# Designing a Minibinder Against a DUF2690 Protein

An exposed strand edge offers backbone hydrogen bonds, but a binder that pairs with it must also fit the polar and nonpolar groups nearby. That was the problem posed by this DUF2690 domain-containing protein from Actinomycetes. All structures and outcomes here were computed, and no affinity was measured.

Target: MSIKSAIATGLTLGTLSIVVGAVPAMAATSGCGNVCDGKNPDTYVATVDGTSKKCATDAVTLATKGQVELRYSAFCRTAWARDVDPGTWSYITIESYSGSTLRKRYKASAAWTPMVNDKNLVARGCHYSYDGEDEAAAGGTGHLDGCTTKH

Starting binder: QELESDFGDLSIRIEERDGEYAAYLLNAKGRRIASVEGLADLESARSYAEHILRYYKRRYERELEEERRR

The 70-residue binder paired its third strand with target Lys107 and Ser109, and laid its second helix against the loop from target Ala111 to Pro114. Each design was compared with the parent sequence, the best one so far. Residues belong to the binder unless marked as the target's.

## The strand edge

The first design put leucine in place of Ala34 and glycine in place of Ser35, leaving predicted affinity about unchanged. Leu34 made fuller contact with target Ser109, while Gly35 kept the backbone bond to it, which needs no side chain. Neither swap was retained.

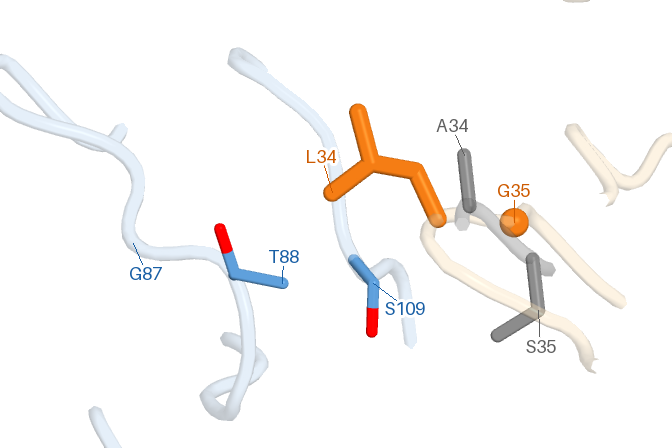
Leu34 and Gly35 near target Gly87, Thr88 and Ser109, with old side chains gray, new ones orange and target residues blue. The close-ups each come from a single predicted structure, whose polar contacts are dashed; only those that persist from model to model count as bonds in the text.

Glutamate in place of Ser35, with asparagine in place of loop residue Leu39, was expected to enhance affinity. Glu35 added a salt bridge to target Lys107, whereas Asn39 gave up most of leucine's contact with target Pro114. Charge pairing may have helped, but both swaps entered the parent sequence together.

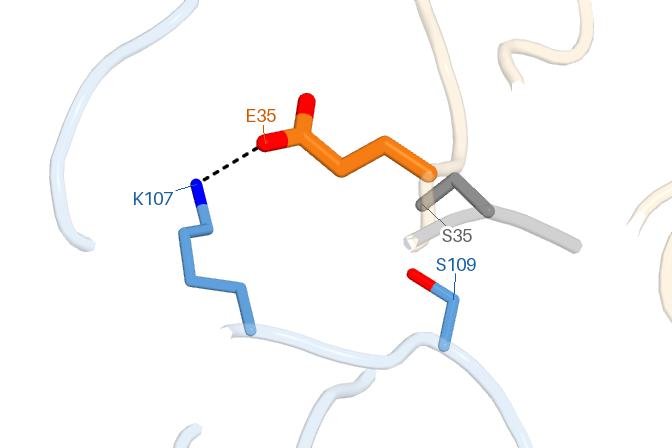
Glutamate in place of Ser35, with target Lys107 and Ser109.

The calculation was indifferent to serine in place of Glu20 with valine in place of Glu35. Salt bridges to target Lys104 and Lys107 disappeared, but Val35 still lay against the latter and kept its backbone bonds. The charges therefore seemed dispensable, though the parent sequence stood.

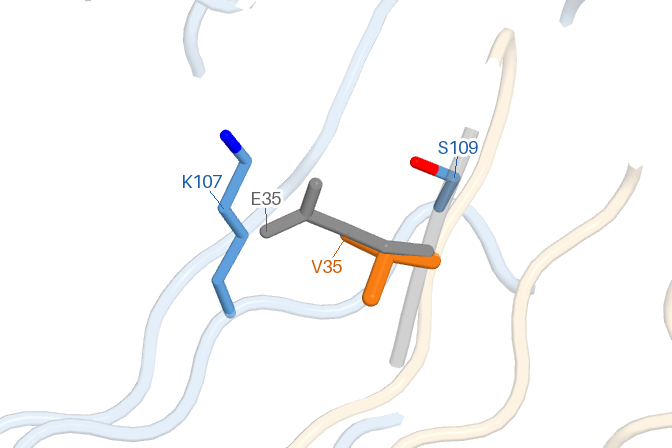
Valine in place of Glu35, with target Lys107 and Ser109.

## The helix and strand around target Pro114

Glutamine in place of Glu37 and methionine in place of Tyr48 were strongly favored by the calculation. Gln37 met target Lys107 just as glutamate had. On the helix, Met48 gave up tyrosine's hydrogen bonds but rested against target Asn40, Trp112 and Thr113, and Ser47 gained a hydrogen bond to target Thr43. A flexible, nonpolar chain perhaps fitted better than a rigid ring. Both swaps were carried forward.

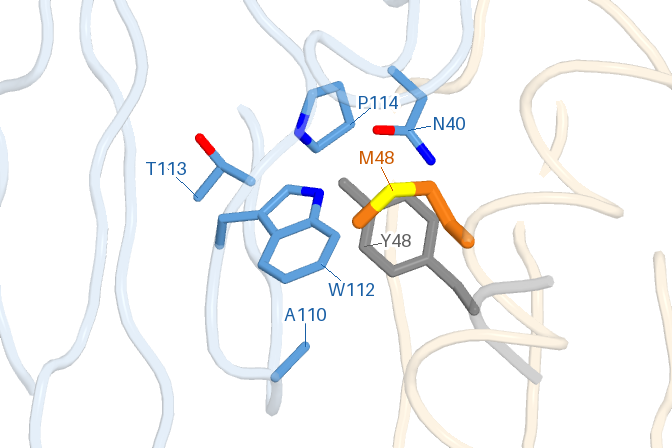
Methionine in place of Tyr48, with target Asn40, Ala110, Trp112, Thr113 and Pro114.

Arginine in place of Glu35, combined with phenylalanine in place of Val36, was expected to reduce affinity greatly. Arg35 reached the backbone of target Ala136 and Ala137 but set a positive charge beside target Lys107. Phe36 touched target Ala108 and lost valine's contact with target Pro114. Either repulsion or bulk could have been responsible.

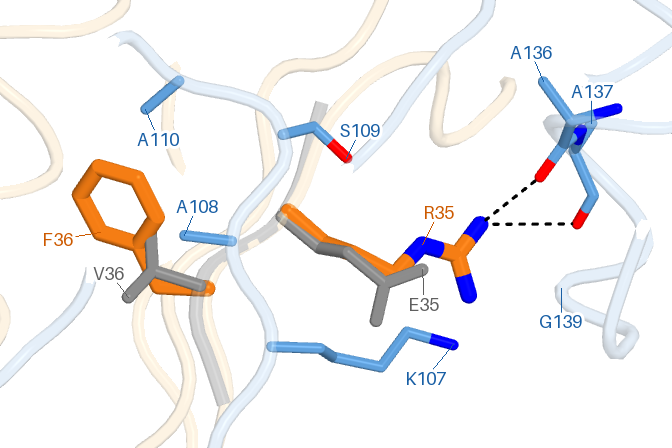
Arg35 and Phe36, with target Lys107 to Ala110, Ala136 and Ala137.

Leucine in place of Ile33 and tyrosine in place of Asn39 were heavily disfavored. Residue 33 still touched target Trp89. Tyr39 settled against target Asn40 and Pro114, while Met48 lost the former and Val36 the latter, suggesting that the ring displaced useful neighbors.

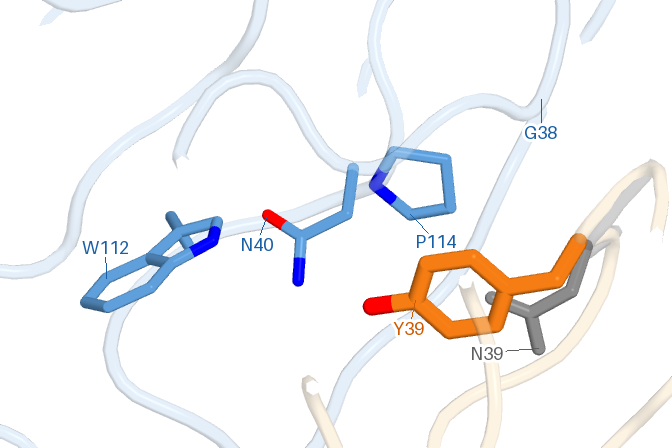
Tyrosine in place of Asn39, with target Gly38, Asn40, Trp112 and Pro114.

## Beside target Ala110

With asparagine in place of Glu20 and tyrosine in place of Ile52, the design was disfavored. Residue 20 had little contact to lose. Tyr52 extended from target Ala110 to Ser109, but His51 lost its hold on target Ala110 and Ala111, possibly through crowding.

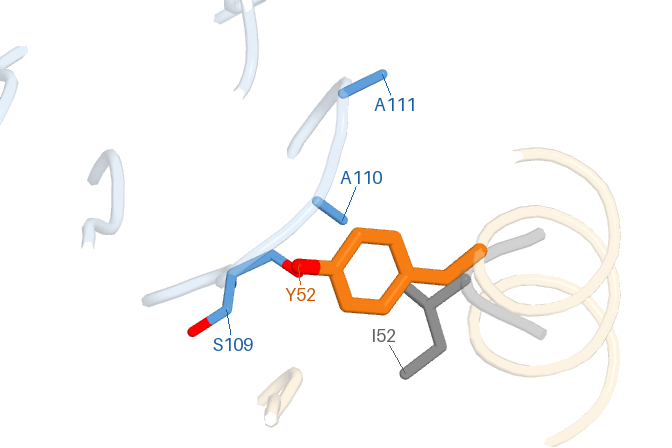
Tyrosine in place of Ile52, with target Ser109, Ala110 and Ala111.

Methionine in place of Asn39 and phenylalanine in place of Ile52 were expected to reduce affinity sharply. Met39 reached target Pro114 and Phe52 stayed on target Ala110, yet His51 again lost its backbone bond to target Ala111. Both rings at 52 thus seemed to disturb their neighbor, although neither was tested alone.

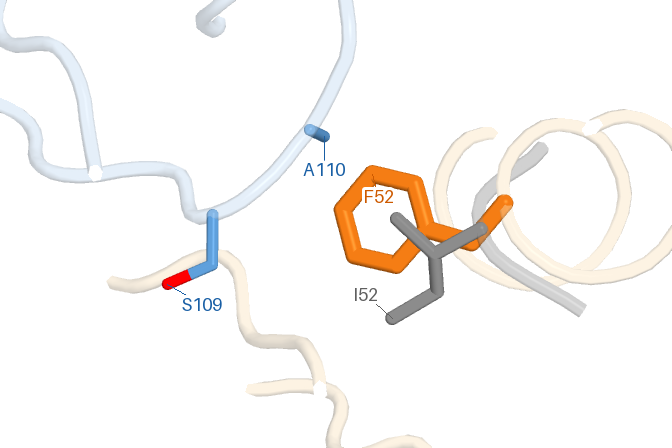
Phenylalanine in place of Ile52, with target Ser109 and Ala110.

Aspartate in place of Val36, together with histidine in place of Asn39, was also strongly disfavored. Asp36 bonded to the backbone of target Ser109 and Ala110 but left target Pro114, which His39 now touched. Ser47 lost its bonds to target Asn40 and Thr43. Burying a carboxylate in valine's nonpolar site was probably costly.

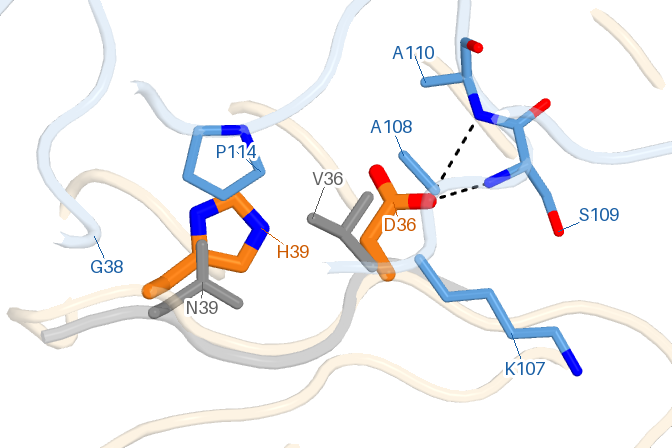
Asp36 and His39, with target Gly38, Lys107 to Ala110, and Pro114.

Lysine in place of Arg32 and tyrosine in place of His51 made little predicted difference and were not kept. Lys32 leaned on target Ala137. Tyr51 reproduced histidine's contacts with target Ala110, Ala111 and Trp112, including the hydrogen bond, so the rings appeared interchangeable.

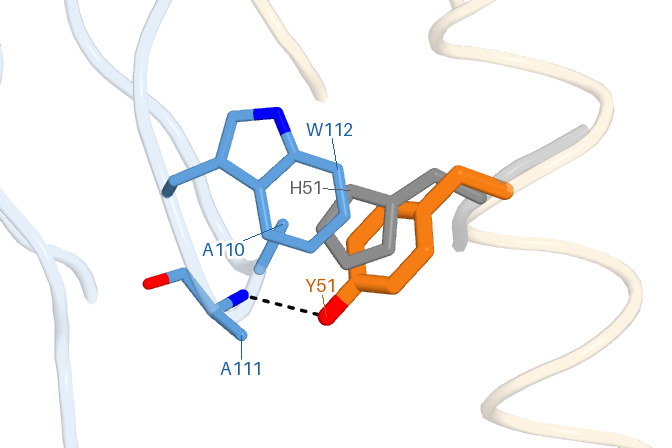
Tyrosine in place of His51, with target Ala110, Ala111 and Trp112.

## The flanking loops

The calculation strongly disfavored glutamate in place of Arg32 with isoleucine in place of Ala34. Glu32 lost a faint contact with target Ala137, Ile34 pressed on target Ser109, and His51 left target Ala110. These small changes did not explain so large an effect.

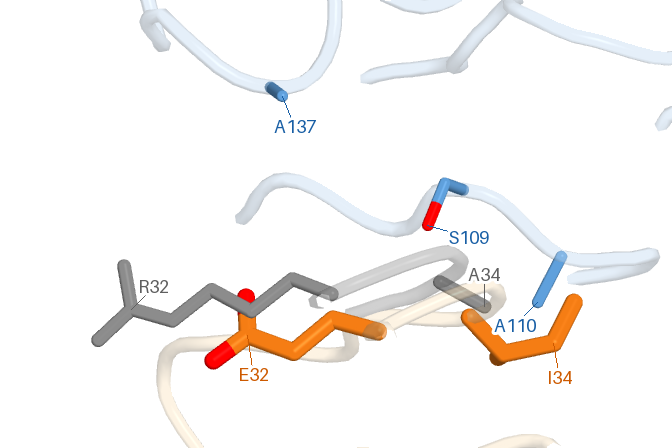
Glu32 and Ile34, with target Ser109, Ala110 and Ala137.

A large reduction in affinity was expected from leucine in place of Glu20 and lysine in place of Asn39. Both original residues had only grazed the target. The new complex could not be modelled reliably, so no contact could be blamed.

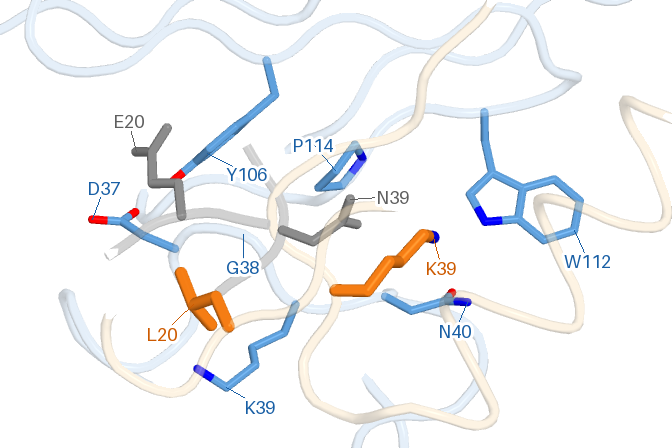
Leu20 and Lys39, with target Asp37 to Asn40, Tyr106, Trp112 and Pro114.

Serine in place of Asp6 and leucine in place of Tyr56 were neutral in the calculation. The first removed a like charge near target Glu133, and the second ended slight contacts with target Gly87 and Ser109. Both positions seemed peripheral, and the parent sequence remained.

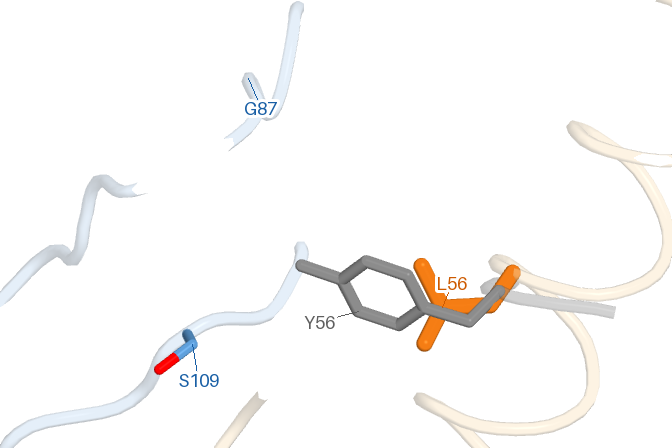
Leucine in place of Tyr56, with target Gly87 and Ser109.

Predicted affinity also held steady with asparagine in place of Ser44 and histidine in place of Tyr55. Asn44 gained contact with target Lys39 and a bond to the backbone of target Asn40, while His55 lost tyrosine's backbone bond to target Pro86. Gain and loss may have cancelled, and neither swap was adopted.

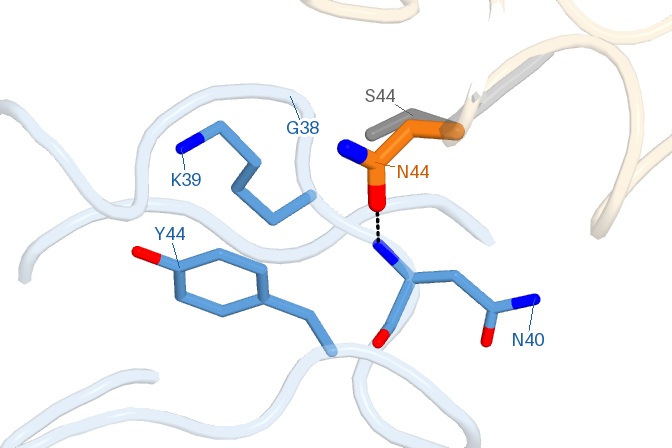
Asparagine in place of Ser44, with target Gly38, Lys39, Asn40 and Tyr44.

Valine in place of Arg32 and isoleucine in place of Gly38 were expected to reduce affinity substantially. Both only brushed the target, but Ala40 lost its backbone bond to target Gly38, and Glu35 slipped off target Lys107. The binder's loop may have needed a backbone conformation that glycine adopts more easily.

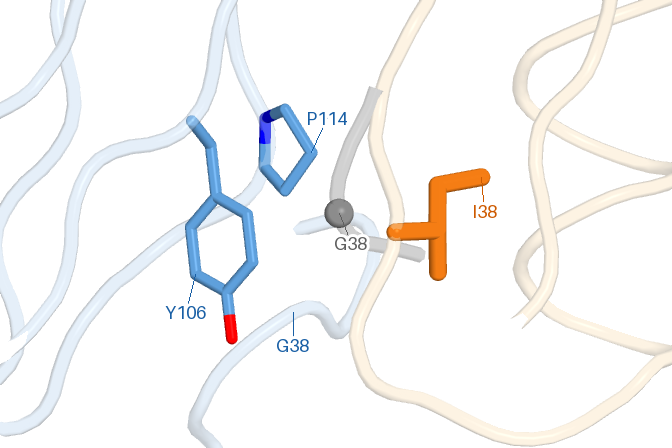
Isoleucine in place of binder Gly38, with target Gly38, Tyr106 and Pro114.

## The helix along target Trp112

Serine in place of His51 and glutamine in place of Ile52 were favored by the calculation, and both were kept. The binder shifted, and Ser51 formed hydrogen bonds with target Asn40 and Asp42. Gln52 lay against target Ala110 and Trp112 and took over histidine's bond to the backbone of target Ala111. This polar network apparently outweighed lost contacts with target Trp89, Lys107 and Asp134.

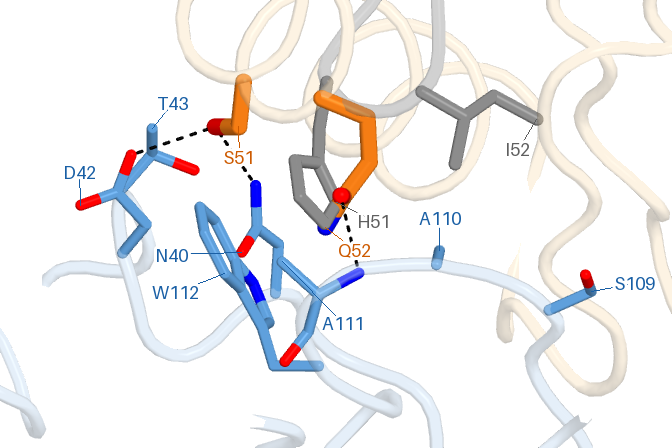
Ser51 and Gln52, with target Asn40, Asp42, Thr43 and Ser109 to Trp112.

Glutamate in place of Gln37 and glutamate in place of Arg58 were neither favored nor disfavored, so the parent sequence stood. Residue 37 kept its contacts with target Lys107, and residue 58 had no lasting contact either way. This neutral reversal hinted that Met48 had supplied the earlier gain.

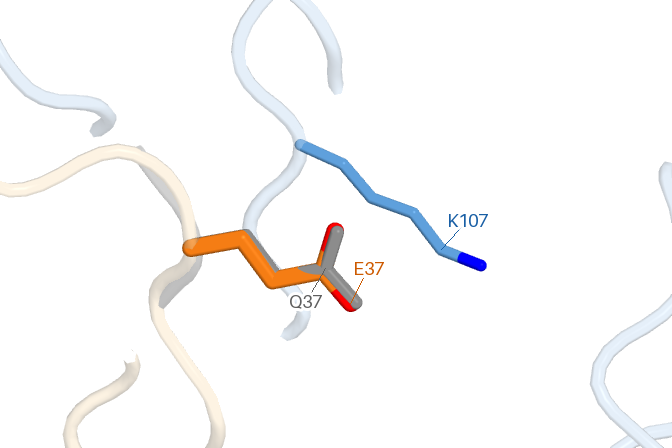
Glutamate in place of Gln37, with target Lys107.

## What this target wants

The best design carried Glu35, Gln37, Asn39, Met48, Ser51 and Gln52. It was strongly favored over the start, with a confidently predicted interface.

Final binder: QELESDFGDLSIRIEERDGEYAAYLLNAKGRRIAEVQGNADLESARSMAESQLRYYKRRYERELEEERRR

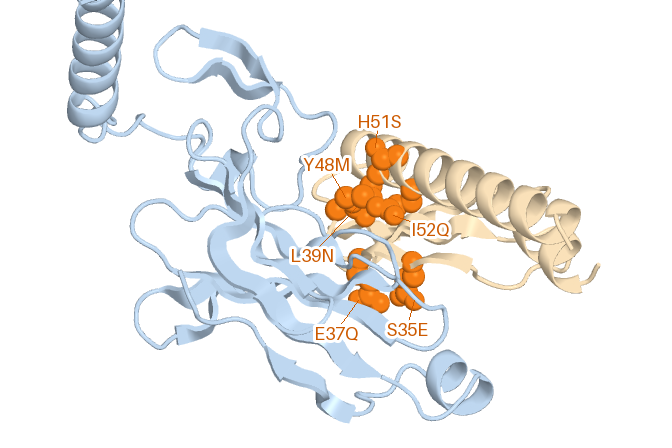
The final complex, with the target pale blue, the binder pale orange and changed side chains as orange spheres.

The predictions favored backbone pairing from residues 35 and 37 to target Ser109 and Lys107, with some freedom in those side chains. Between them, a compact nonpolar valine at 36 covered target Ala108 and Pro114. In the adjoining loop, Gly38 and Asn39 preceded the backbone bond from Ala40 to target Gly38.

On the helix, the calculation preferred flexible methionine at 48, a small polar residue at 51 paired with glutamine at 52, and Ser47 bonding to target Asn40 and Thr43. Arg54 formed a salt bridge with target Asp42, while Tyr55 and Arg59 met target Pro86.

Disfavored designs carried a ring or charge at 36, a branched residue at 38, larger replacements for Asn39, or aromatics at 52. Each came with a second swap, so these are features to avoid provisionally.